# Mutating a minibinder against a Caulobacter iron chaperone

The target is an iron chaperone from an unclassified Caulobacter.

Target sequence: MVQSTAASVDDFLREVDLERRPALDRLRSLCRETFGADSELMAFGMPAYGDPKAPWIAFNSQKQHIALYAGQGAIERFGDRLGAASCGKGCIRWRRPDRMDFDVIADILADVKARKASGCA

Starting binder sequence: QQQQQQQQQLQQQKQKAKQRFELKLWYYADEIENENEDMSEEKKEKLKNMLEEIREEFFREVKKTKNGEELKKIMEKFMNLLENVINQ

A model of the two together, with the target as the first chain:
Amino acid sequence: MVQSTAASVDDFLREVDLERRPALDRLRSLCRETFGADSELMAFGMPAYGDPKAPWIAFNSQKQHIALYAGQGAIERFGDRLGAASCGKGCIRWRRPDRMDFDVIADILADVKARKASGCA
Amino acid sequence: QQQQQQQQQLQQQKQKAKQRFELKLWYYADEIENENEDMSEEKKEKLKNMLEEIREEFFREVKKTKNGEELKKIMEKFMNLLENVINQ
């Protein structure tokens, strides 16, 4: 249900709850650092990164949690290091922004970039 | 050679479309599961089954597309179907 009509990630971040904004700002910084600022766009109502024509990564502020859509492979490879998060088959969910482990998130983003850049899914 | 390059380009486009659609299915499945406290488990399961049916239909439609323009239209159509599921 949560989809933003914002035209930029800057505008998106102005719309999110203040409680979550510092964590989302930091997540944005990691995504920009990993995939390049030029890859940043709004796609499907959320910040997205990687290939502009087929984004590899997206994140959003959902009603109950912060969501990172990193794909099933990343969750399989990093699930043991994501103790504070709830994970689906491609979505990582944090109900508590202060419990996000940004070292693990950085490793996940680097892993996604490495696999997508090589053409592996 | 020209046919081989066109086939290769279209296959790459279809592969990207499938990957992109899978990501959205996860986003929408999470929405159904985590944003519907008042919804019965039976209704949540029905909506998740609808997502799976939409996924299968999307793959069949992607297989039928002959160029990037048709593929884009199919993606847009199925993205709208996913929205309808979560707005029910």

All structures and outcomes here are computed predictions about the interface, not measurements.

## Glu35Gly

Q: What happens when Glu35, in the binder's first helix, becomes glycine?

A: Glu35Gly is predicted to be neutral. It removes a negative charge and frees the backbone, but neither version can be placed reliably on the target, leaving no contacts to compare. The starting design remains the incumbent.

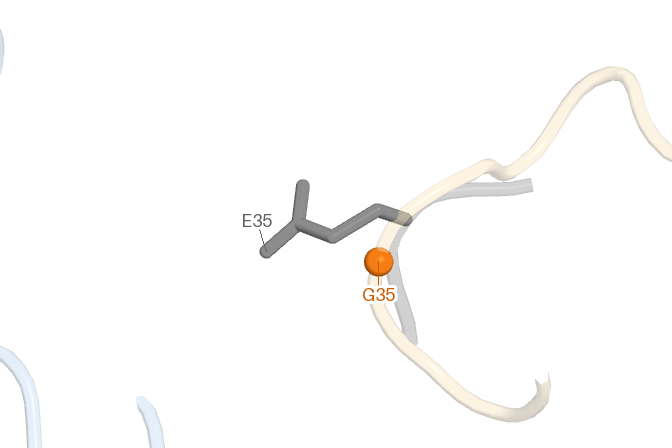
Glu35Gly, with the old binder overlaid on the new pose: old side chain gray, new residue orange, and no target residue (otherwise blue) near enough to draw. In every panel, a dashed line is a polar contact in that particular model; only those that persist from model to model count as bonds in the text.

## Ala29Phe

Q: How does phenylalanine compare with alanine at position 29 of the first helix?

A: Ala29Phe is predicted to improve binding greatly. The binder now adopts a well-defined pose, with Phe29 against the target's Lys89. The ring probably gives that lysine's hydrocarbon stem a nonpolar surface that alanine is too small to supply. This candidate becomes the incumbent.

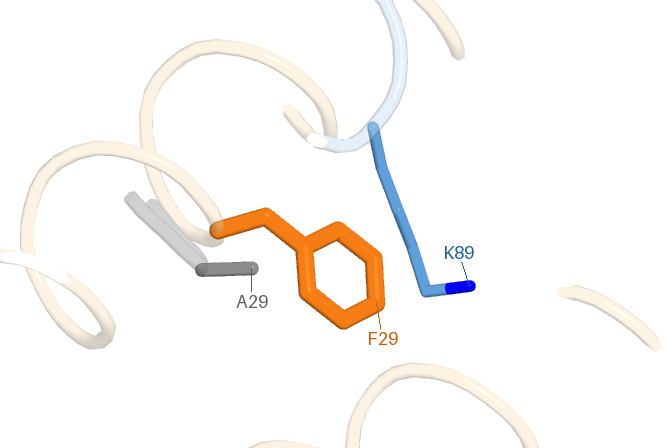
Ala29Phe beside the target's Lys89.

## Lys16His

Q: What follows from replacing Lys16, earlier in that helix, with histidine?

A: Lys16His is predicted to be strongly deleterious and is dropped. Lys16 lies against the target's Asp51 and Ala54, forming a salt bridge with the aspartate. Histidine, shorter and mostly uncharged, meets target Lys53 and Ala54 instead. The pose shifts, and binder Gln19 and Arg20 lose hydrogen bonds to the target backbone, suggesting that the bridge anchors this end of the helix.

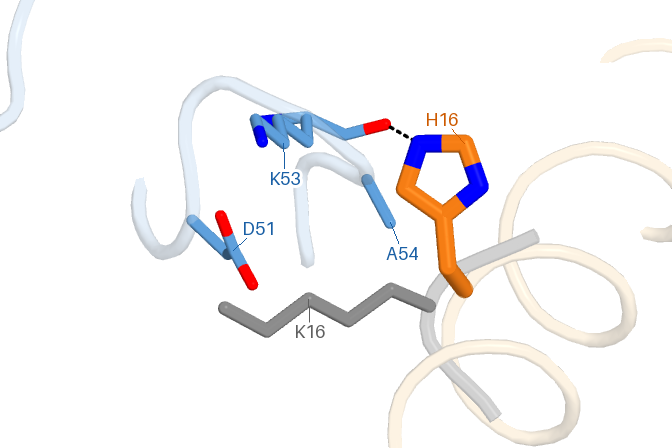
Lys16His with target residues Asp51, Lys53 and Ala54.

## Ile86Leu

Q: How does the binder respond to leucine in place of Ile86, in its third helix?

A: The prediction for Ile86Leu is essentially unchanged binding. Isoleucine touches the target's Met1, whereas the differently branched leucine finds no lasting partner. That contact appears to contribute little. The incumbent keeps Ile86.

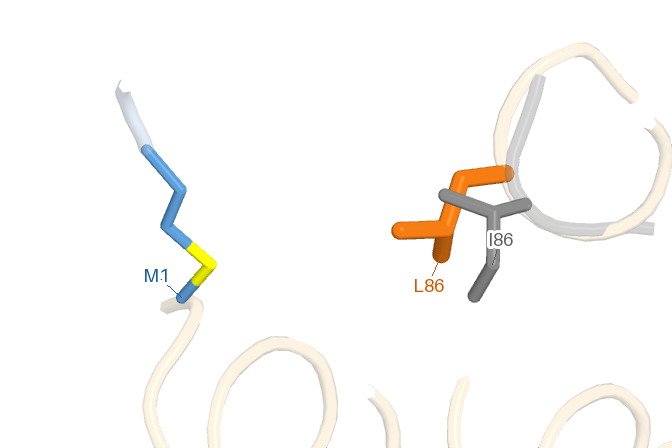
Ile86Leu near the target's Met1.

## Phe29Tyr

Q: What does adding a hydroxyl to the binder's Phe29 do?

A: Phe29Tyr is predicted to impair binding severely. Tyrosine still rests on target Lys89, but the binder moves: its Lys16 no longer nestles against target Asp51, and its Gln19 loses contacts with target Ala54 and the Pro55 backbone. The polar hydroxyl may be hard to accommodate in the earlier pose. Phe29 stays.

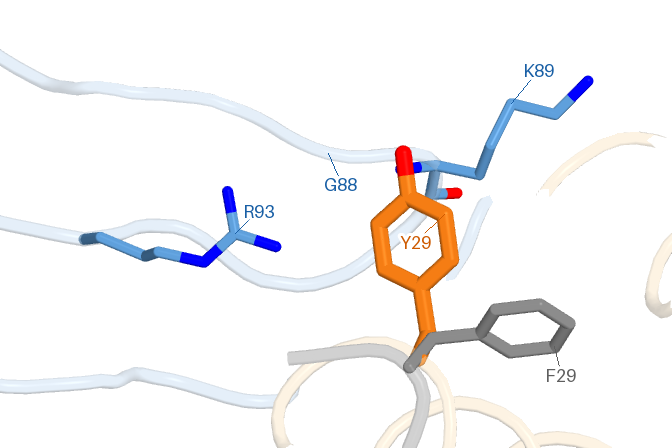
Phe29Tyr with target residues Gly88, Lys89 and Arg93.

## Asn34Gln

Q: What is the effect of lengthening Asn34, in the binder's first helix, to glutamine?

A: A large loss of binding is predicted for Asn34Gln, so it is set aside. Asparagine fits against the target's His65 and Arg93, while glutamine hydrogen-bonds to target Gln62 instead. Binder Tyr27 gains contact with target Phe44, but binder Gln19 loses hydrogen bonds to target Pro55 and Lys116. The extra reach seems to disturb the fit far along the helix.

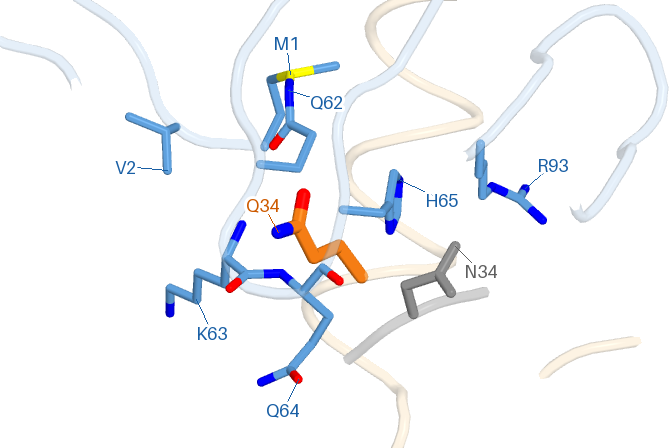
Asn34Gln among target residues including Gln62, His65 and Arg93.

## Phe29Lys

Q: How does lysine fare in place of the binder's Phe29?

A: Phe29Lys is predicted to be highly deleterious. The new side chain still touches target Lys89, but the salt bridge between that residue and binder Glu52 disappears. An added positive charge could repel Lys89 or compete for the glutamate. Together with alanine and tyrosine, this suggests a preference for a large, wholly nonpolar side chain. Phe29 is retained.

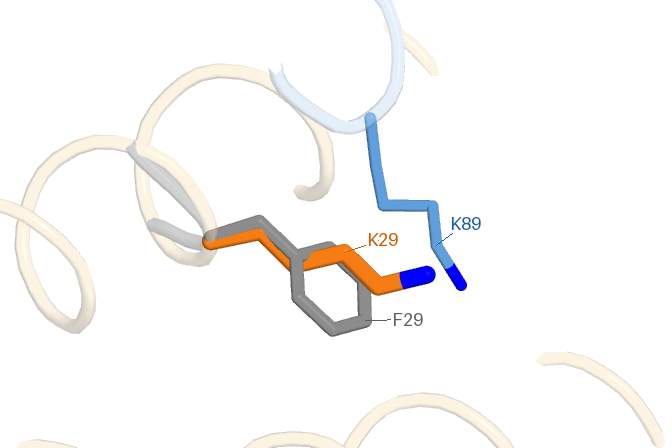
Phe29Lys next to the target's Lys89.

## Glu33Gln

Q: What comes of turning Glu33, in the binder's first helix, into its amide?

A: Glu33Gln is predicted to impair binding sharply and is not kept. Glutamate forms a salt bridge with the target's Arg93, whereas glutamine makes no persistent contact. Because the two are nearly the same size, the missing charge is the likely cause.

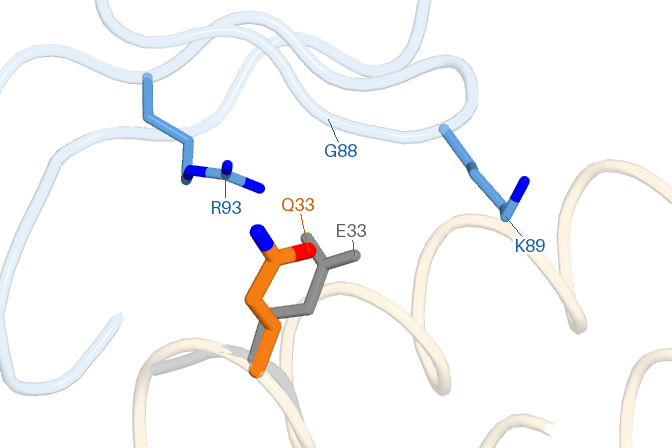
Glu33Gln with the target's Gly88, Lys89 and Arg93.

## Tyr27Trp

Q: What changes when tryptophan replaces Tyr27 in the same helix?

A: Tyr27Trp leaves predicted binding about where it was. Both rings lie against the target's Met46 and Tyr69, and tryptophan also reaches target Gln3. The site apparently accepts either aromatic, with no evident reward for the added contact. Tyr27 remains in the incumbent.

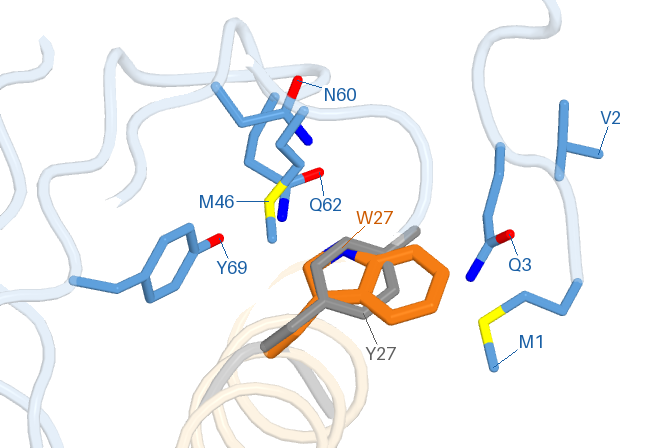
Tyr27Trp among target residues including Gln3, Met46 and Tyr69.

## Asp30Phe

Q: How does a candidate with phenylalanine for the first helix's Asp30 compare?

A: Asp30Phe is predicted to be severely deleterious and is discarded. Aspartate hydrogen-bonds to the target's Gln62, His65 and Tyr69, sits against its Tyr69 and Cys91, and forms a salt bridge with its Arg93. With phenylalanine, the binder has no reliable placement. A bulky hydrocarbon ring cannot reproduce that polar network, which probably explains the result.

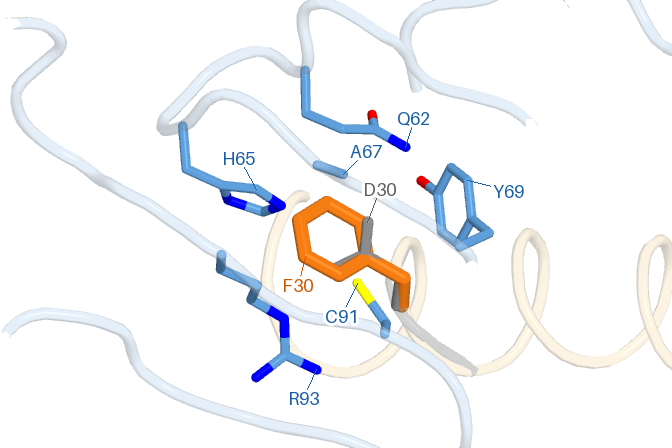
Asp30Phe overlaid on the earlier pose, with target residues including Gln62, His65, Tyr69 and Arg93.

## Leu23Phe

Q: What if the binder's Leu23, also in the first helix, becomes phenylalanine?

A: Predicted binding falls steeply with Leu23Phe, so leucine stays. Leucine nestles among the target's Phe44, Pro55, Ala58 and Tyr69, and phenylalanine trades Tyr69 for Met46. Binder Tyr27 gains a hydrogen bond to target Gln3 but parts from Tyr69, while binder Lys16 and Arg20 lose contact with target Ala54 and Phe44, respectively. The ring may be too bulky to let its neighbours settle.

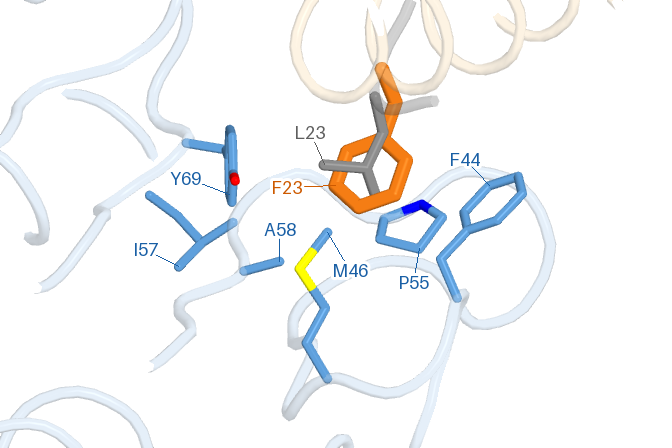
Leu23Phe among target residues including Phe44, Met46, Pro55, Ala58 and Tyr69.

## Glu37Arg

Q: What does arginine do in place of Glu37, in the loop after the binder's first helix?

A: Glu37Arg is predicted to impair binding greatly and is rejected. Glutamate only grazes the target's Lys63, and arginine has no stable partner. Yet the pose shifts, and binder Gln19 and Arg20 lose hydrogen bonds to the target. Reversing the charge near Lys63 may be unfavourable, though the local contacts alone do not explain so large an effect.

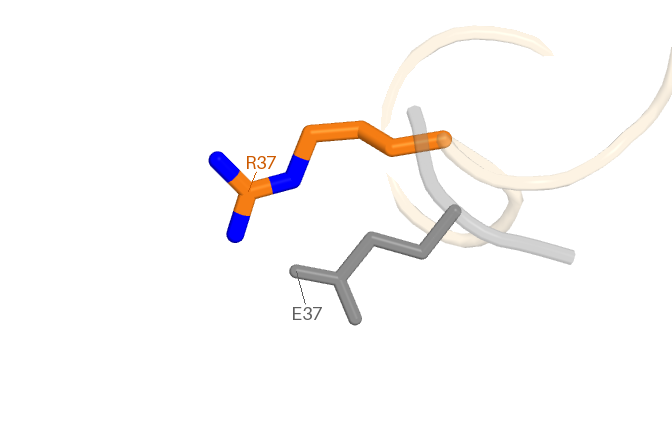
Glu37Arg, with the old binder overlaid on the new pose and no target residue close enough to show.

## Glu52Asp

Q: What results from shortening Glu52, in the binder's second helix, to aspartate?

A: A strongly deleterious effect is predicted for Glu52Asp. Aspartate preserves the salt bridge with target Lys89 and also presses against it. However, binder Lys16 loses its packing with target Asp51, and binder Gln19 its hydrogen bonds to target Pro55 and Lys116. Holding the bridge with a shorter side chain perhaps strains the interface elsewhere. The incumbent keeps Glu52.

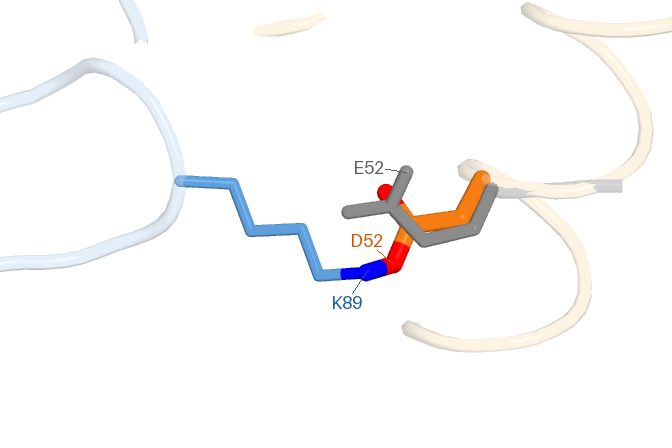
Glu52Asp beside target Lys89, with the old binder overlaid on the new pose.

## Glu37Lys

Q: How does lysine compare with glutamate at the binder's loop position 37?

A: Glu37Lys is predicted to impair binding heavily, and Glu37 stays. Where glutamate brushes target Lys63, the lysine candidate cannot be positioned with confidence at all. Both positive replacements fare poorly, consistent with a longer-range electrostatic preference for an acid here.

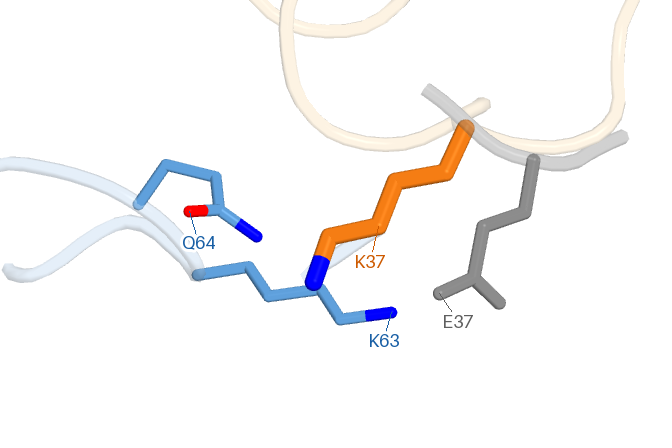
Glu37Lys overlaid on the earlier pose, with target Lys63 and Gln64.

## Glu31Val

Q: What happens when valine replaces Glu31 in the binder's first helix?

A: Glu31Val is predicted to be beneficial. Both side chains touch the target's Met1, and nonpolar valine plausibly suits methionine better than a carboxylate does. The gain comes even though binder Leu23 loses contact with target Tyr69. This candidate, which also carries Phe29, becomes the incumbent.

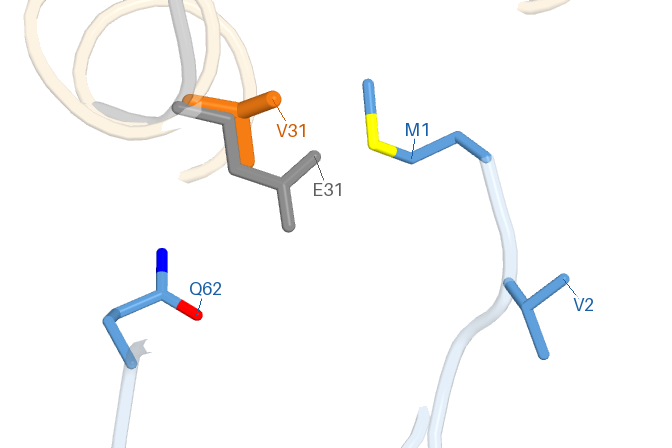
Glu31Val with the target's Met1, Val2 and Gln62.

## Arg20Met

Q: How does methionine fare in place of Arg20 in that helix?

A: Arg20Met is predicted to be neutral. Arginine lies against the target's Phe44 and Ala54 and hydrogen-bonds to its Lys53 backbone, while methionine touches its Phe44 and Pro55. Binder Gln19 gains packing and a backbone hydrogen bond with target Trp56, but binder Lys16 loses its packing with target Asp51. These changes seem to cancel, and Arg20 is kept.

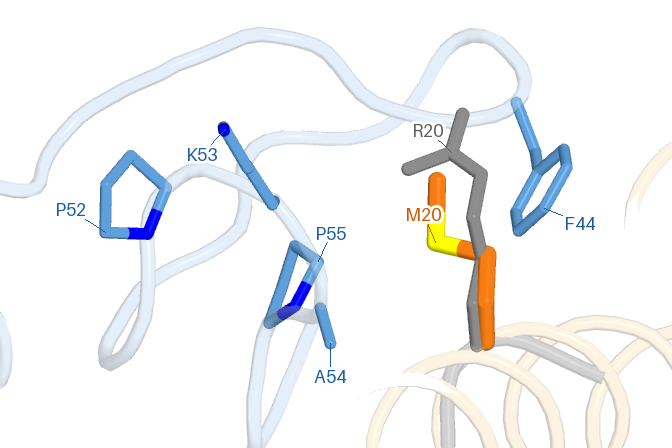
Arg20Met with target residues including Phe44, Lys53, Ala54 and Pro55.

## Ala29Phe+Glu31Val

The best design overall is Ala29Phe+Glu31Val. Its interface is modelled with confidence, and it is predicted to bind far better than the start.

Final sequence: QQQQQQQQQLQQQKQKAKQRFELKLWYYFDVIENENEDMSEEKKEKLKNMLEEIREEFFREVKKTKNGEELKKIMEKFMNLLENVINQ

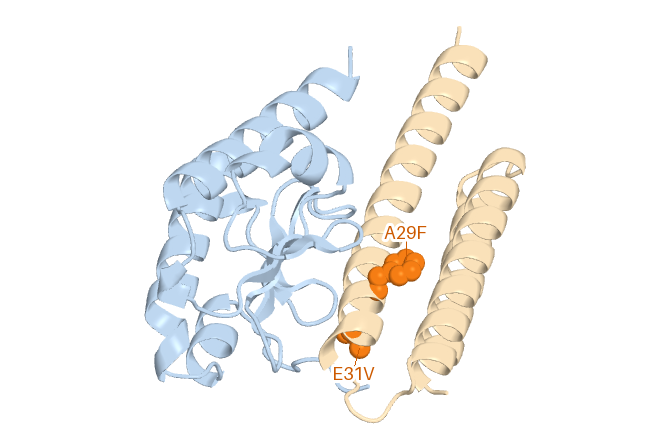
The final complex, with the target pale blue, the binder pale orange and the Ala29Phe+Glu31Val side chains as orange spheres.

## What this target wants from a binder

The predictions favor an interface carried mainly by the binder's first helix. At its centre, Leu23 meets the target's Phe44, Pro55 and Ala58, and tyrosine or tryptophan at 27 covers target Met46 and Tyr69. Phe29 rests on target Lys89, and valine is preferred to glutamate at 31, beside target Met1. Binder Trp26 spans the target's Tyr69 to Gly71, Lys89 and Gly90, although no mutation tests its importance.

Around this centre, the predictions favor complementary charges: binder Asp30 and Glu33 for target Arg93, binder Glu52 for target Lys89, and binder Lys16 for target Asp51. They also favor a short amide at binder position 34 and glutamate at 37. Binder Gln19 hydrogen-bonds to target Lys116 and the Pro55 backbone, and several poorer candidates lose one or both links.

The changes to avoid, by these predictions, are positive charge at 29 or 37, removal of the charge at 16, 30 or 33, and phenylalanine at 23. Even conservative mutations deserve caution, since Phe29Tyr, Asn34Gln and Glu52Asp each disrupt distant contacts and greatly weaken predicted binding.